Q: The target is a D-2-hydroxyacid dehydrogenase from Actinomycetota, or possibly one domain of it: MCKLRVLMTNEPRSYRETIALALEAARPQAHVIVAEPGALDPEVRRLSPRLVICSRATALVEAQVPVWLELYSEHGPDSTVSFAGQRSTVKGMELEDLIRIFDLTIDFALDAV

The starting binder is an antibody Fv: VH: QVQLQESGPGLVAPSQSLSITCTVSGFSLTSRNVNWVRQPPGKGLEWLGMIRFDGVLYYNSALKSRLSISKDNSKSQVFLKMNSLHTDDTARYYCARTQYVSLLYWGQGTTVTVSS VL: DIVLTQSPASLSASVGETVTITCRASGNVGIFLAWYQQKQGKSPQLLVYYANNLADGVPSRFSGSGSGTQYSLKINSLQPDDFGSYYCQHTFPPSTFGGGTKLEIK

Modelled complex:
Amino acid sequence: MCKLRVLMTNEPRSYRETIALALEAARPQAHVIVAEPGALDPEVRRLSPRLVICSRATALVEAQVPVWLELYSEHGPDSTVSFAGQRSTVKGMELEDLIRIFDLTIDFALDAV
Amino acid sequence: QVQLQESGPGLVAPSQSLSITCTVSGFSLTSRNVNWVRQPPGKGLEWLGMIRFDGVLYYNSALKSRLSISKDNSKSQVFLKMNSLHTDDTARYYCARTQYVSLLYWGQGTTVTVSS
Amino acid sequence: DIVLTQSPASLSASVGETVTITCRASGNVGIFLAWYQQKQGKSPQLLVYYANNLADGVPSRFSGSGSGTQYSLKINSLQPDDFGSYYCQHTFPPSTFGGGTKLEIK
Repeated sequence: MCKLRVLMTNEPRSYRETIALALEAARPQAHVIVAEPGALDPEVRRLSPRLVICSRATALVEAQVPVWLELYSEHGPDSTVSFAGQRSTVKGMELEDLIRIFDLTIDFALDAV
Repeated sequence: QVQLQESGPGLVAPSQSLSITCTVSGFSLTSRNVNWVRQPPGKGLEWLGMIRFDGVLYYNSALKSRLSISKDNSKSQVFLKMNSLHTDDTARYYCARTQYVSLLYWGQGTTVTVSS
Repeated sequence: DIVLTQSPASLSASVGETVTITCRASGNVGIFLAWYQQKQGKSPQLLVYYANNLADGVPSRFSGSGSGTQYSLKINSLQPDDFGSYYCQHTFPPSTFGGGTKLEIK
């Protein structure tokens, strides 16, 4: 199985790098690219990631990324996850939840093949 | 064509262990996830767990301490083991393959009766 | 874990009628809601995946709808072959099924 690209742009840099390493350690199928928030749209275009983790989803992310996670929205500790454009609110996002979202992203990608 | 077939013991005594084999064809266990589901007589469906293509496991939270799911990719077989059986574990046991994050392909199921 | 409450638990309807079965989730399940039909003595069959997509070979008189915590399966123009049990499923691991709805054709 080829690695599945994940793009993470959450601040600060130490946070996104720590989560990237933890996710890759938990799931060898994950290849997590970290970037600054300002590079979100350019990196989505370049990488075509199947999962985006960010602090604020952009119009491009909402339109083109099959699974995205808006971690800890500006309205409080809640996070928004979207699968195929359908959104849900998740309270109290932990690393285990991110790992589970990654597993579902793989399953969603398998359906597209 | 995708097919799944369950094979189990039929009758098992309480406190013993249940072992069921799901033999699959028409797909590789290295590319698709397989689930276990049971249905007690006259009752609804209960999800037991899933083994993913890469071997990652998910279990029904209430049954996790008694369940073990494994597979042999080269033999196209998935295994369900349940320990410490009760009469409440009497059910028809199904294996099913995931498609669209849903259970598209089902086996015919095998009935297991737990009785002294 | 998500609890799914189906209603009604049973219903009877005539051929040609339209019926709606509902599934309420204890938390937001998004698109991870599937519907199954099970005829007496048979394995379940997938009807709807991702909340509102019909599985291949399912007649267009079936439709799924809903989002968040409220979902429905609608069957237009009931046929004799539609009797049996219907289950919703939250497909996000750990997965759960609804309690089922038994549909009897008059």

How does it sit on the target?

A: All structures and binding outcomes here are predictions, not measurements. H: and L: mark the antibody's heavy and light chains, each numbered sequentially, and target residues have no prefix.

The Fv centres on a target helix. H:R52 forms a salt bridge with D107, H:N33 hydrogen-bonds to D107, and H:Y58 to D103. D111 takes hydrogen bonds from L:Y50 and the CDR-H3 backbone, while H:F53 lies against M1, I106 and L110. The light chain also covers L104 and F108 and reaches the strand residues F83, Q86 and S88.

Q: Can I order L:I31Y without worrying about losing binding?

A: No, predicted binding drops sharply against the starting design, which remains the reference. In CDR-L1, L:I31 rests on F83 and Q86. With tyrosine, no reliable binding mode emerges, so the larger ring may not fit the loop as it stands.

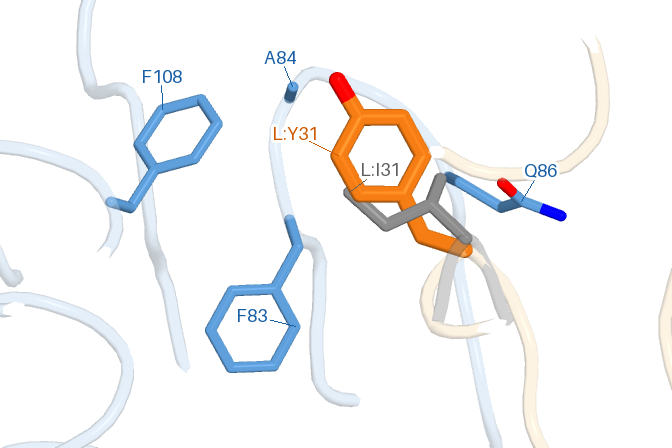
L:I31Y near F83, A84, Q86 and F108, with the old side chain gray, the new one orange and target residues blue. Each close-up shows one of several predicted models, with close polar atoms joined by dashes; some don't hold up in repeat predictions, and the text doesn't count them.

Q: Does H:T98D tend to improve or spoil binding?

A: It is predicted to improve it, and this design becomes the reference. The CDR-H3 threonine has no lasting target contact, and the aspartate sits near the similarly negative D107. H:R52 gains a salt bridge to D103, while L:F92 loses contact with R100 and L:P93 with L104. The new bridge may outweigh those costs, but the contacts do not clearly explain the gain.

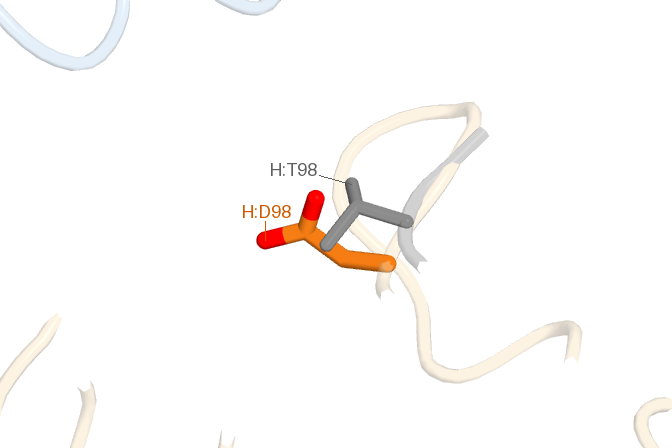
H:T98D, with no target residue near enough to draw.

Q: How does H:F53Y alter the interaction?

A: The modelled interaction is greatly diminished. In the reference, this CDR-H2 phenylalanine nestles against M1, Q29 and I106, whereas the tyrosine design cannot be placed with confidence. The added hydroxyl may lack room or a partner in this largely nonpolar spot.

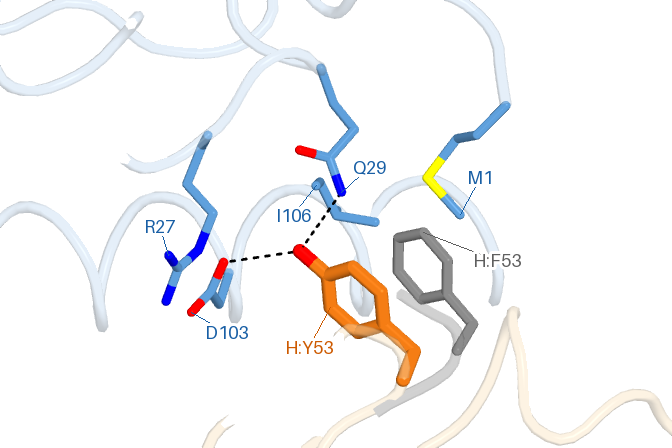
H:F53Y among M1, R27, Q29, D103 and I106.

Q: Does H:D54S weaken or strengthen binding?

A: It strengthens predicted binding and joins H:T98D in the reference. The CDR-H2 aspartate hydrogen-bonds to Q29, which serine only grazes, and L:F92 regains R100. Shedding a negative charge near an acidic helix may be worth more than the lost bond.

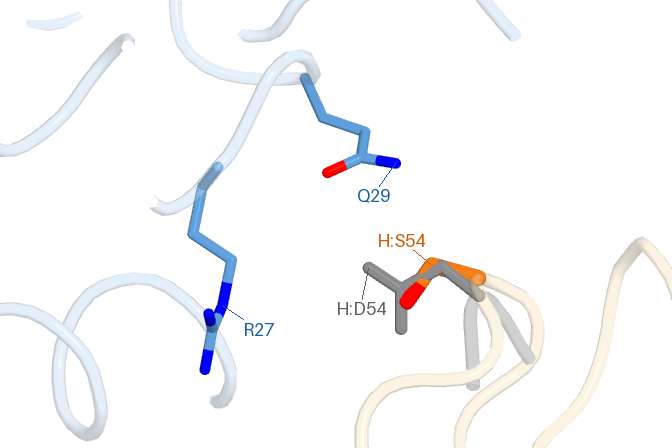
H:D54S beside R27 and Q29.

Q: Would you expect H:R52H to help the binder engage?

A: No, I expect it to hinder engagement severely. The CDR-H2 arginine forms salt bridges with D103 and D107 and hydrogen-bonds to the D103 backbone. Histidine yields no dependable complex. Being shorter and mostly uncharged, it probably cannot span those carboxylates.

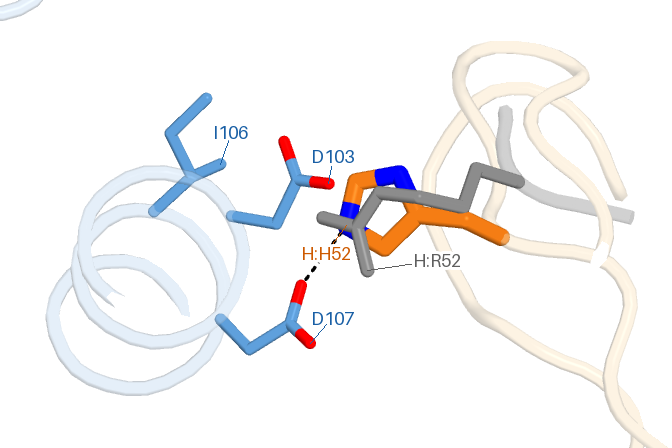
H:R52H with D103, I106 and D107.

Q: Can I order H:R32K + H:Y58E + L:Y50M without risking binding?

A: No, computed binding falls steeply. In the reference, H:R32 brushes L110 and D111, H:Y58 leans on R100 and bonds to D103, and L:Y50 meets F108 and bonds to D111. The new design has no trustworthy placement. Glutamate could repel D103, but no single change can be blamed.

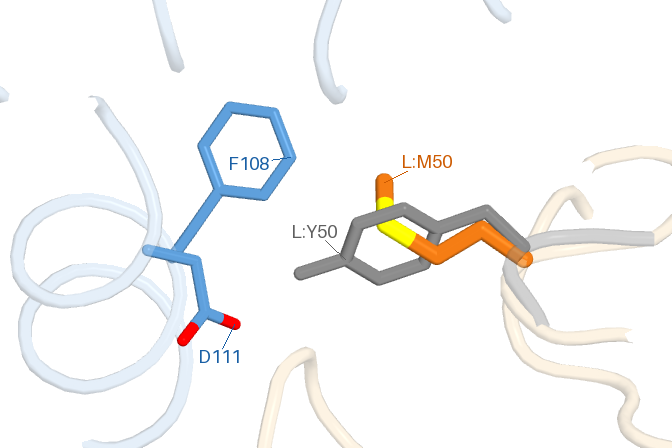
L:Y50M near F108 and D111, with the variant laid onto the reference pose.

Q: Does H:F53I tend to improve binding or spoil it?

A: It seems to do neither in the predictions, so the reference keeps phenylalanine. Isoleucine trades M1, Q29 and I106 for L110, which H:R32 also settles against. L:N28 leaves S88, and L:Y50 loses its bond to D111. Given the tyrosine result, a fully nonpolar side chain may matter more here than a ring.

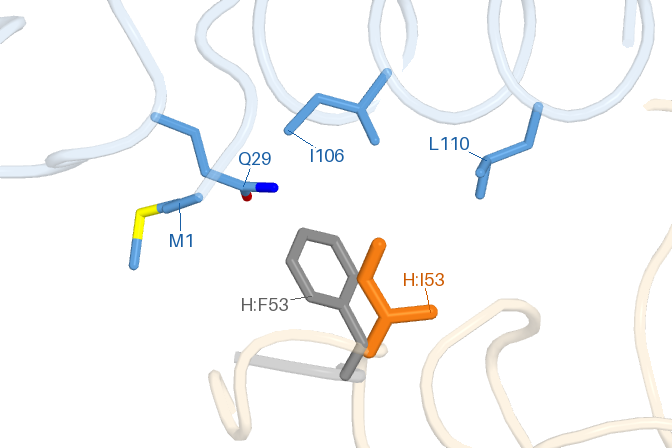
H:F53I among M1, Q29, I106 and L110.

Q: State how H:V56I alters the interaction.

A: The computed interaction is diminished. Both side chains at this CDR-H2 position rest against R27, so the contacts leave the loss unexplained. The extra carbon may simply crowd the site.

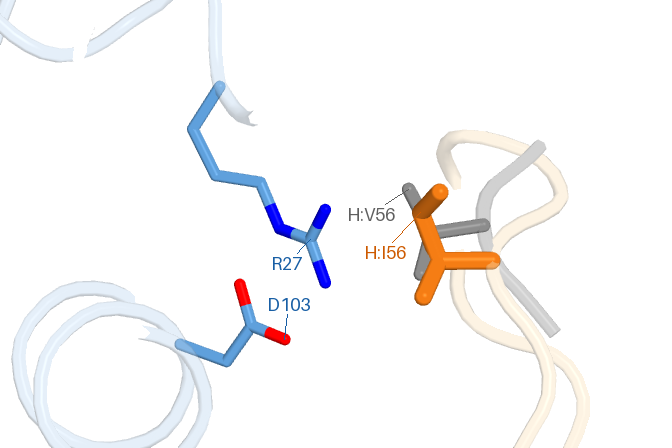
H:V56I beside R27 and D103.

Q: Does L:A51I weaken or strengthen binding?

A: Neither; predicted binding is steady, and the reference stands. The CDR-L2 alanine makes no persistent contact. Isoleucine reaches Q86, but touching that polar residue apparently adds little by itself.

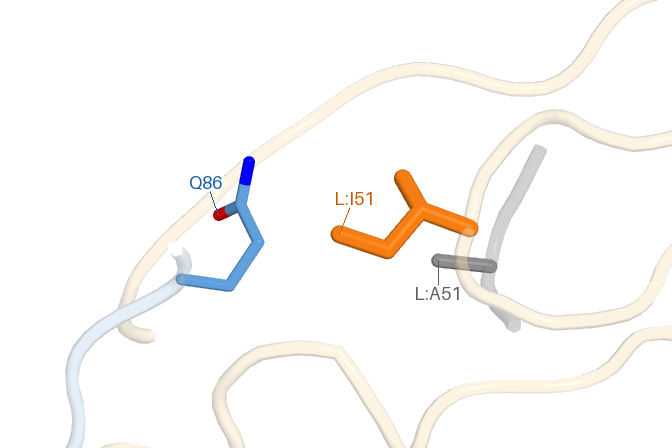
L:A51I next to Q86.

Q: Would you expect H:T30D + H:N33Y + L:I31L to help engagement?

A: No, it is predicted to hinder it badly. H:T30 has no regular target partner, but H:N33 bonds to D107, and L:I31 sits on F83 and Q86. No convincing complex survives the changes. A bulky tyrosine beside D107 is a plausible cause, though this design does not isolate it.

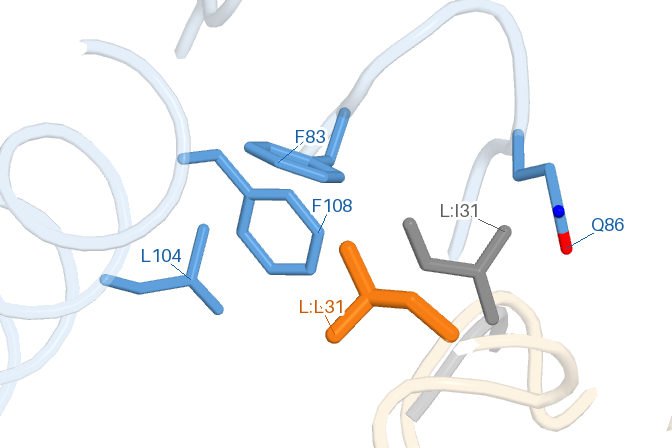
L:I31L among F83, Q86, L104 and F108.

Q: Can I order H:Y58N and count on keeping binding?

A: No, modelled binding drops a long way. The CDR-H2 tyrosine lies against R100 and D103 and hydrogen-bonds to the latter. With asparagine, the binder's position is uncertain. Asparagine can form hydrogen bonds too, but it probably lacks the ring's reach and packing surface, as would the earlier glutamate.

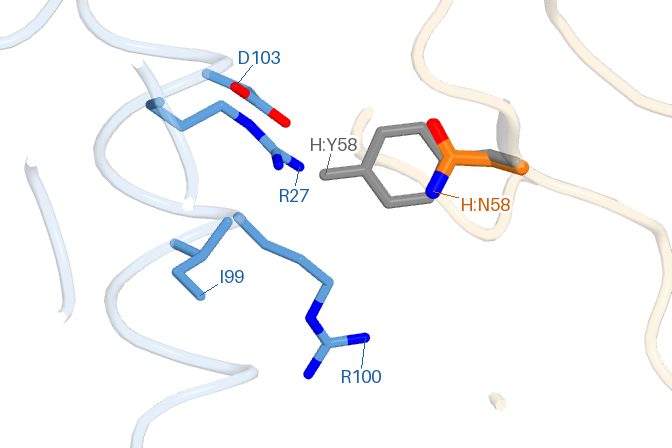
H:Y58N near R27, I99, R100 and D103, with the variant laid onto the reference pose.

Q: Does L:G30L + L:I31Y + L:A51I tend to improve or spoil binding?

A: It improves predicted binding, and all three changes enter the reference. L:L30 gives up glycine's backbone hydrogen bond to Q86 and meets V81. L:Y31 keeps F83 and Q86 and adds A84 and F108, while L:I51 reaches Q86 where alanine does not. Elsewhere, L:N28 gains hydrogen bonds to S88 and the T89 backbone, and H:R32 settles on L110. L:Y50 loses its bond to D111, and L:F92 leaves R100.

Alone, in earlier references, L:I31Y is very harmful and L:A51I neutral. The neighbouring changes may reposition the loop so that tyrosine fits, but L:G30L never appears alone, so the credit belongs to the set.

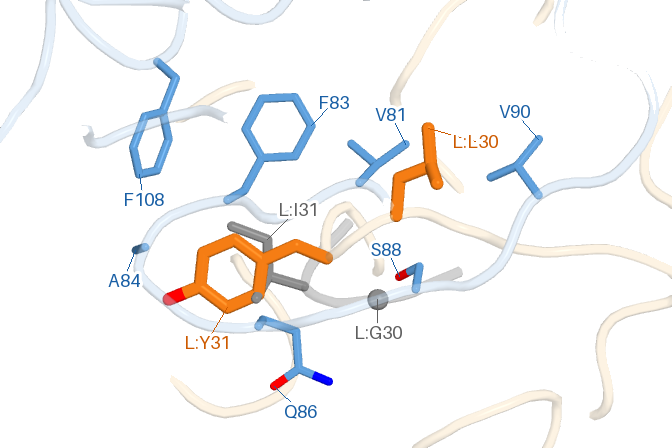
L:I31Y and L:G30L with V81, F83, A84, Q86, S88, V90 and F108.

Q: What does H:N33T do to the interaction?

A: The predicted interaction is much diminished. The CDR-H1 asparagine hydrogen-bonds to D107, while threonine holds no stable contact. H:R52 also loses its bridge to D103, and L:F32 its contact with F108. Threonine's polar group probably falls short of D107, loosening the surrounding network.

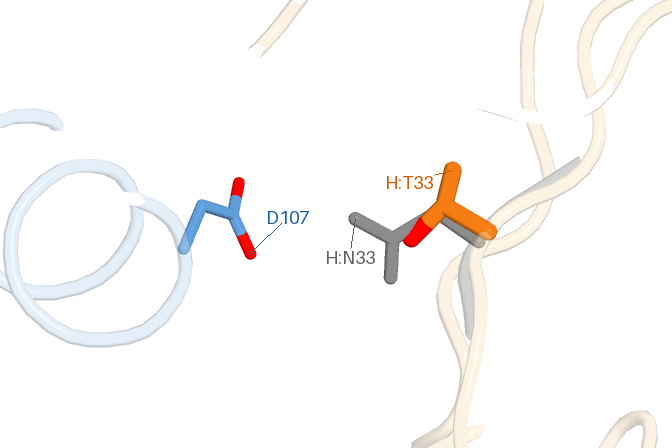
H:N33T beside D107.

Q: Does H:R32L weaken or strengthen binding?

A: It weakens computed binding. In the current reference, this CDR-H1 arginine lies along L110 and forms a salt bridge with D111, and leucine keeps neither. L:Y50 recovers its bond to D111 and L:F92 returns to R100, but L:F32 loses F108. Length and positive charge both seem useful here.

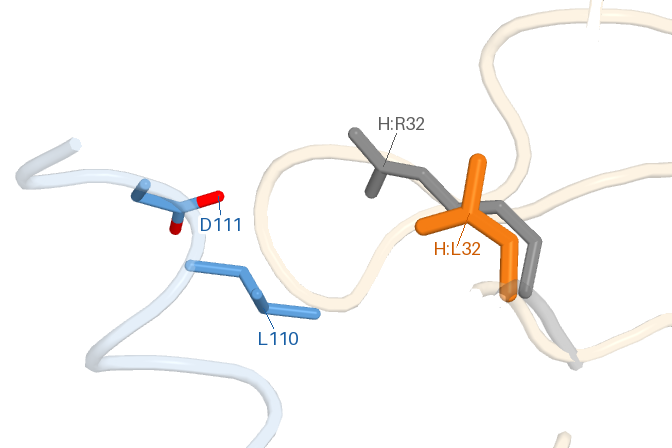
H:R32L near L110 and D111.

Q: Would you expect L:Y50H to help the binder engage?

A: No, I expect it to hinder engagement. Either ring at this CDR-L2 position touches F108, but with histidine, L:F32 slips off F108 and H:R32 off L110. The smaller, more polar ring may support the nonpolar cluster less well.

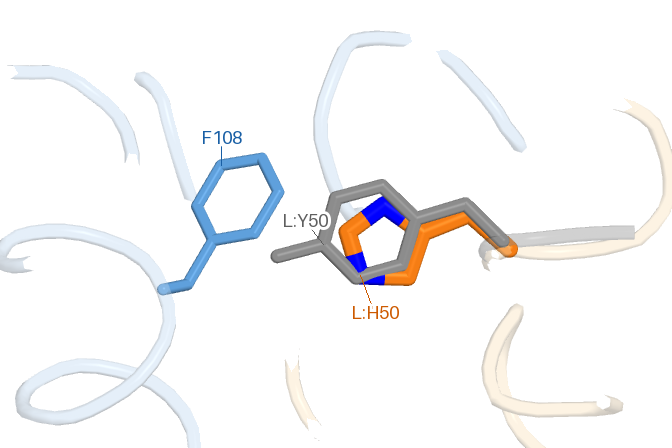
L:Y50H next to F108.

Q: Which design comes out best overall?

A: The one carrying H:D54S + H:T98D + L:G30L + L:I31Y + L:A51I. It is predicted to bind far better than the start, and its interface is modelled with confidence.

Its sequence is: VH: QVQLQESGPGLVAPSQSLSITCTVSGFSLTSRNVNWVRQPPGKGLEWLGMIRFSGVLYYNSALKSRLSISKDNSKSQVFLKMNSLHTDDTARYYCARDQYVSLLYWGQGTTVTVSS VL: DIVLTQSPASLSASVGETVTITCRASGNVLYFLAWYQQKQGKSPQLLVYYINNLADGVPSRFSGSGSGTQYSLKINSLQPDDFGSYYCQHTFPPSTFGGGTKLEIK

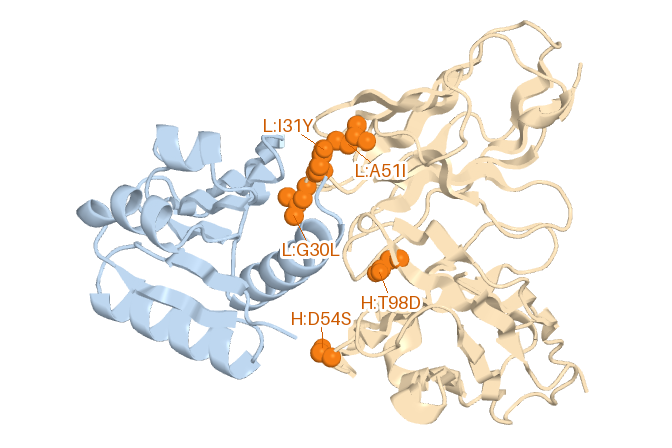
The whole final complex, with the target pale blue, the binder pale orange and side chains that differ from the start as orange spheres.

Q: What does this target want from a binder?

A: Along the acidic helix, the predictions favor positive charges and hydrogen-bond donors with enough reach: H:R52 across D103 and D107, H:N33 at D107, H:Y58 at D103 and H:R32 at D111. Nearby, they favor nonpolar phenylalanine or isoleucine at H:53, compact H:V56 and neutral H:S54. They also prefer H:D98, so charge alone is an incomplete guide.

Over F83, L104 and F108, they favor an aromatic cover of L:Y31, L:F32, L:Y50 and L:F92, with L:L30 and L:I51 extending it toward V81 and Q86. They argue against shortening the residues that grip the aspartates, adding a hydroxyl at H:53, enlarging H:56, putting histidine at L:50, or introducing L:Y31 on its own.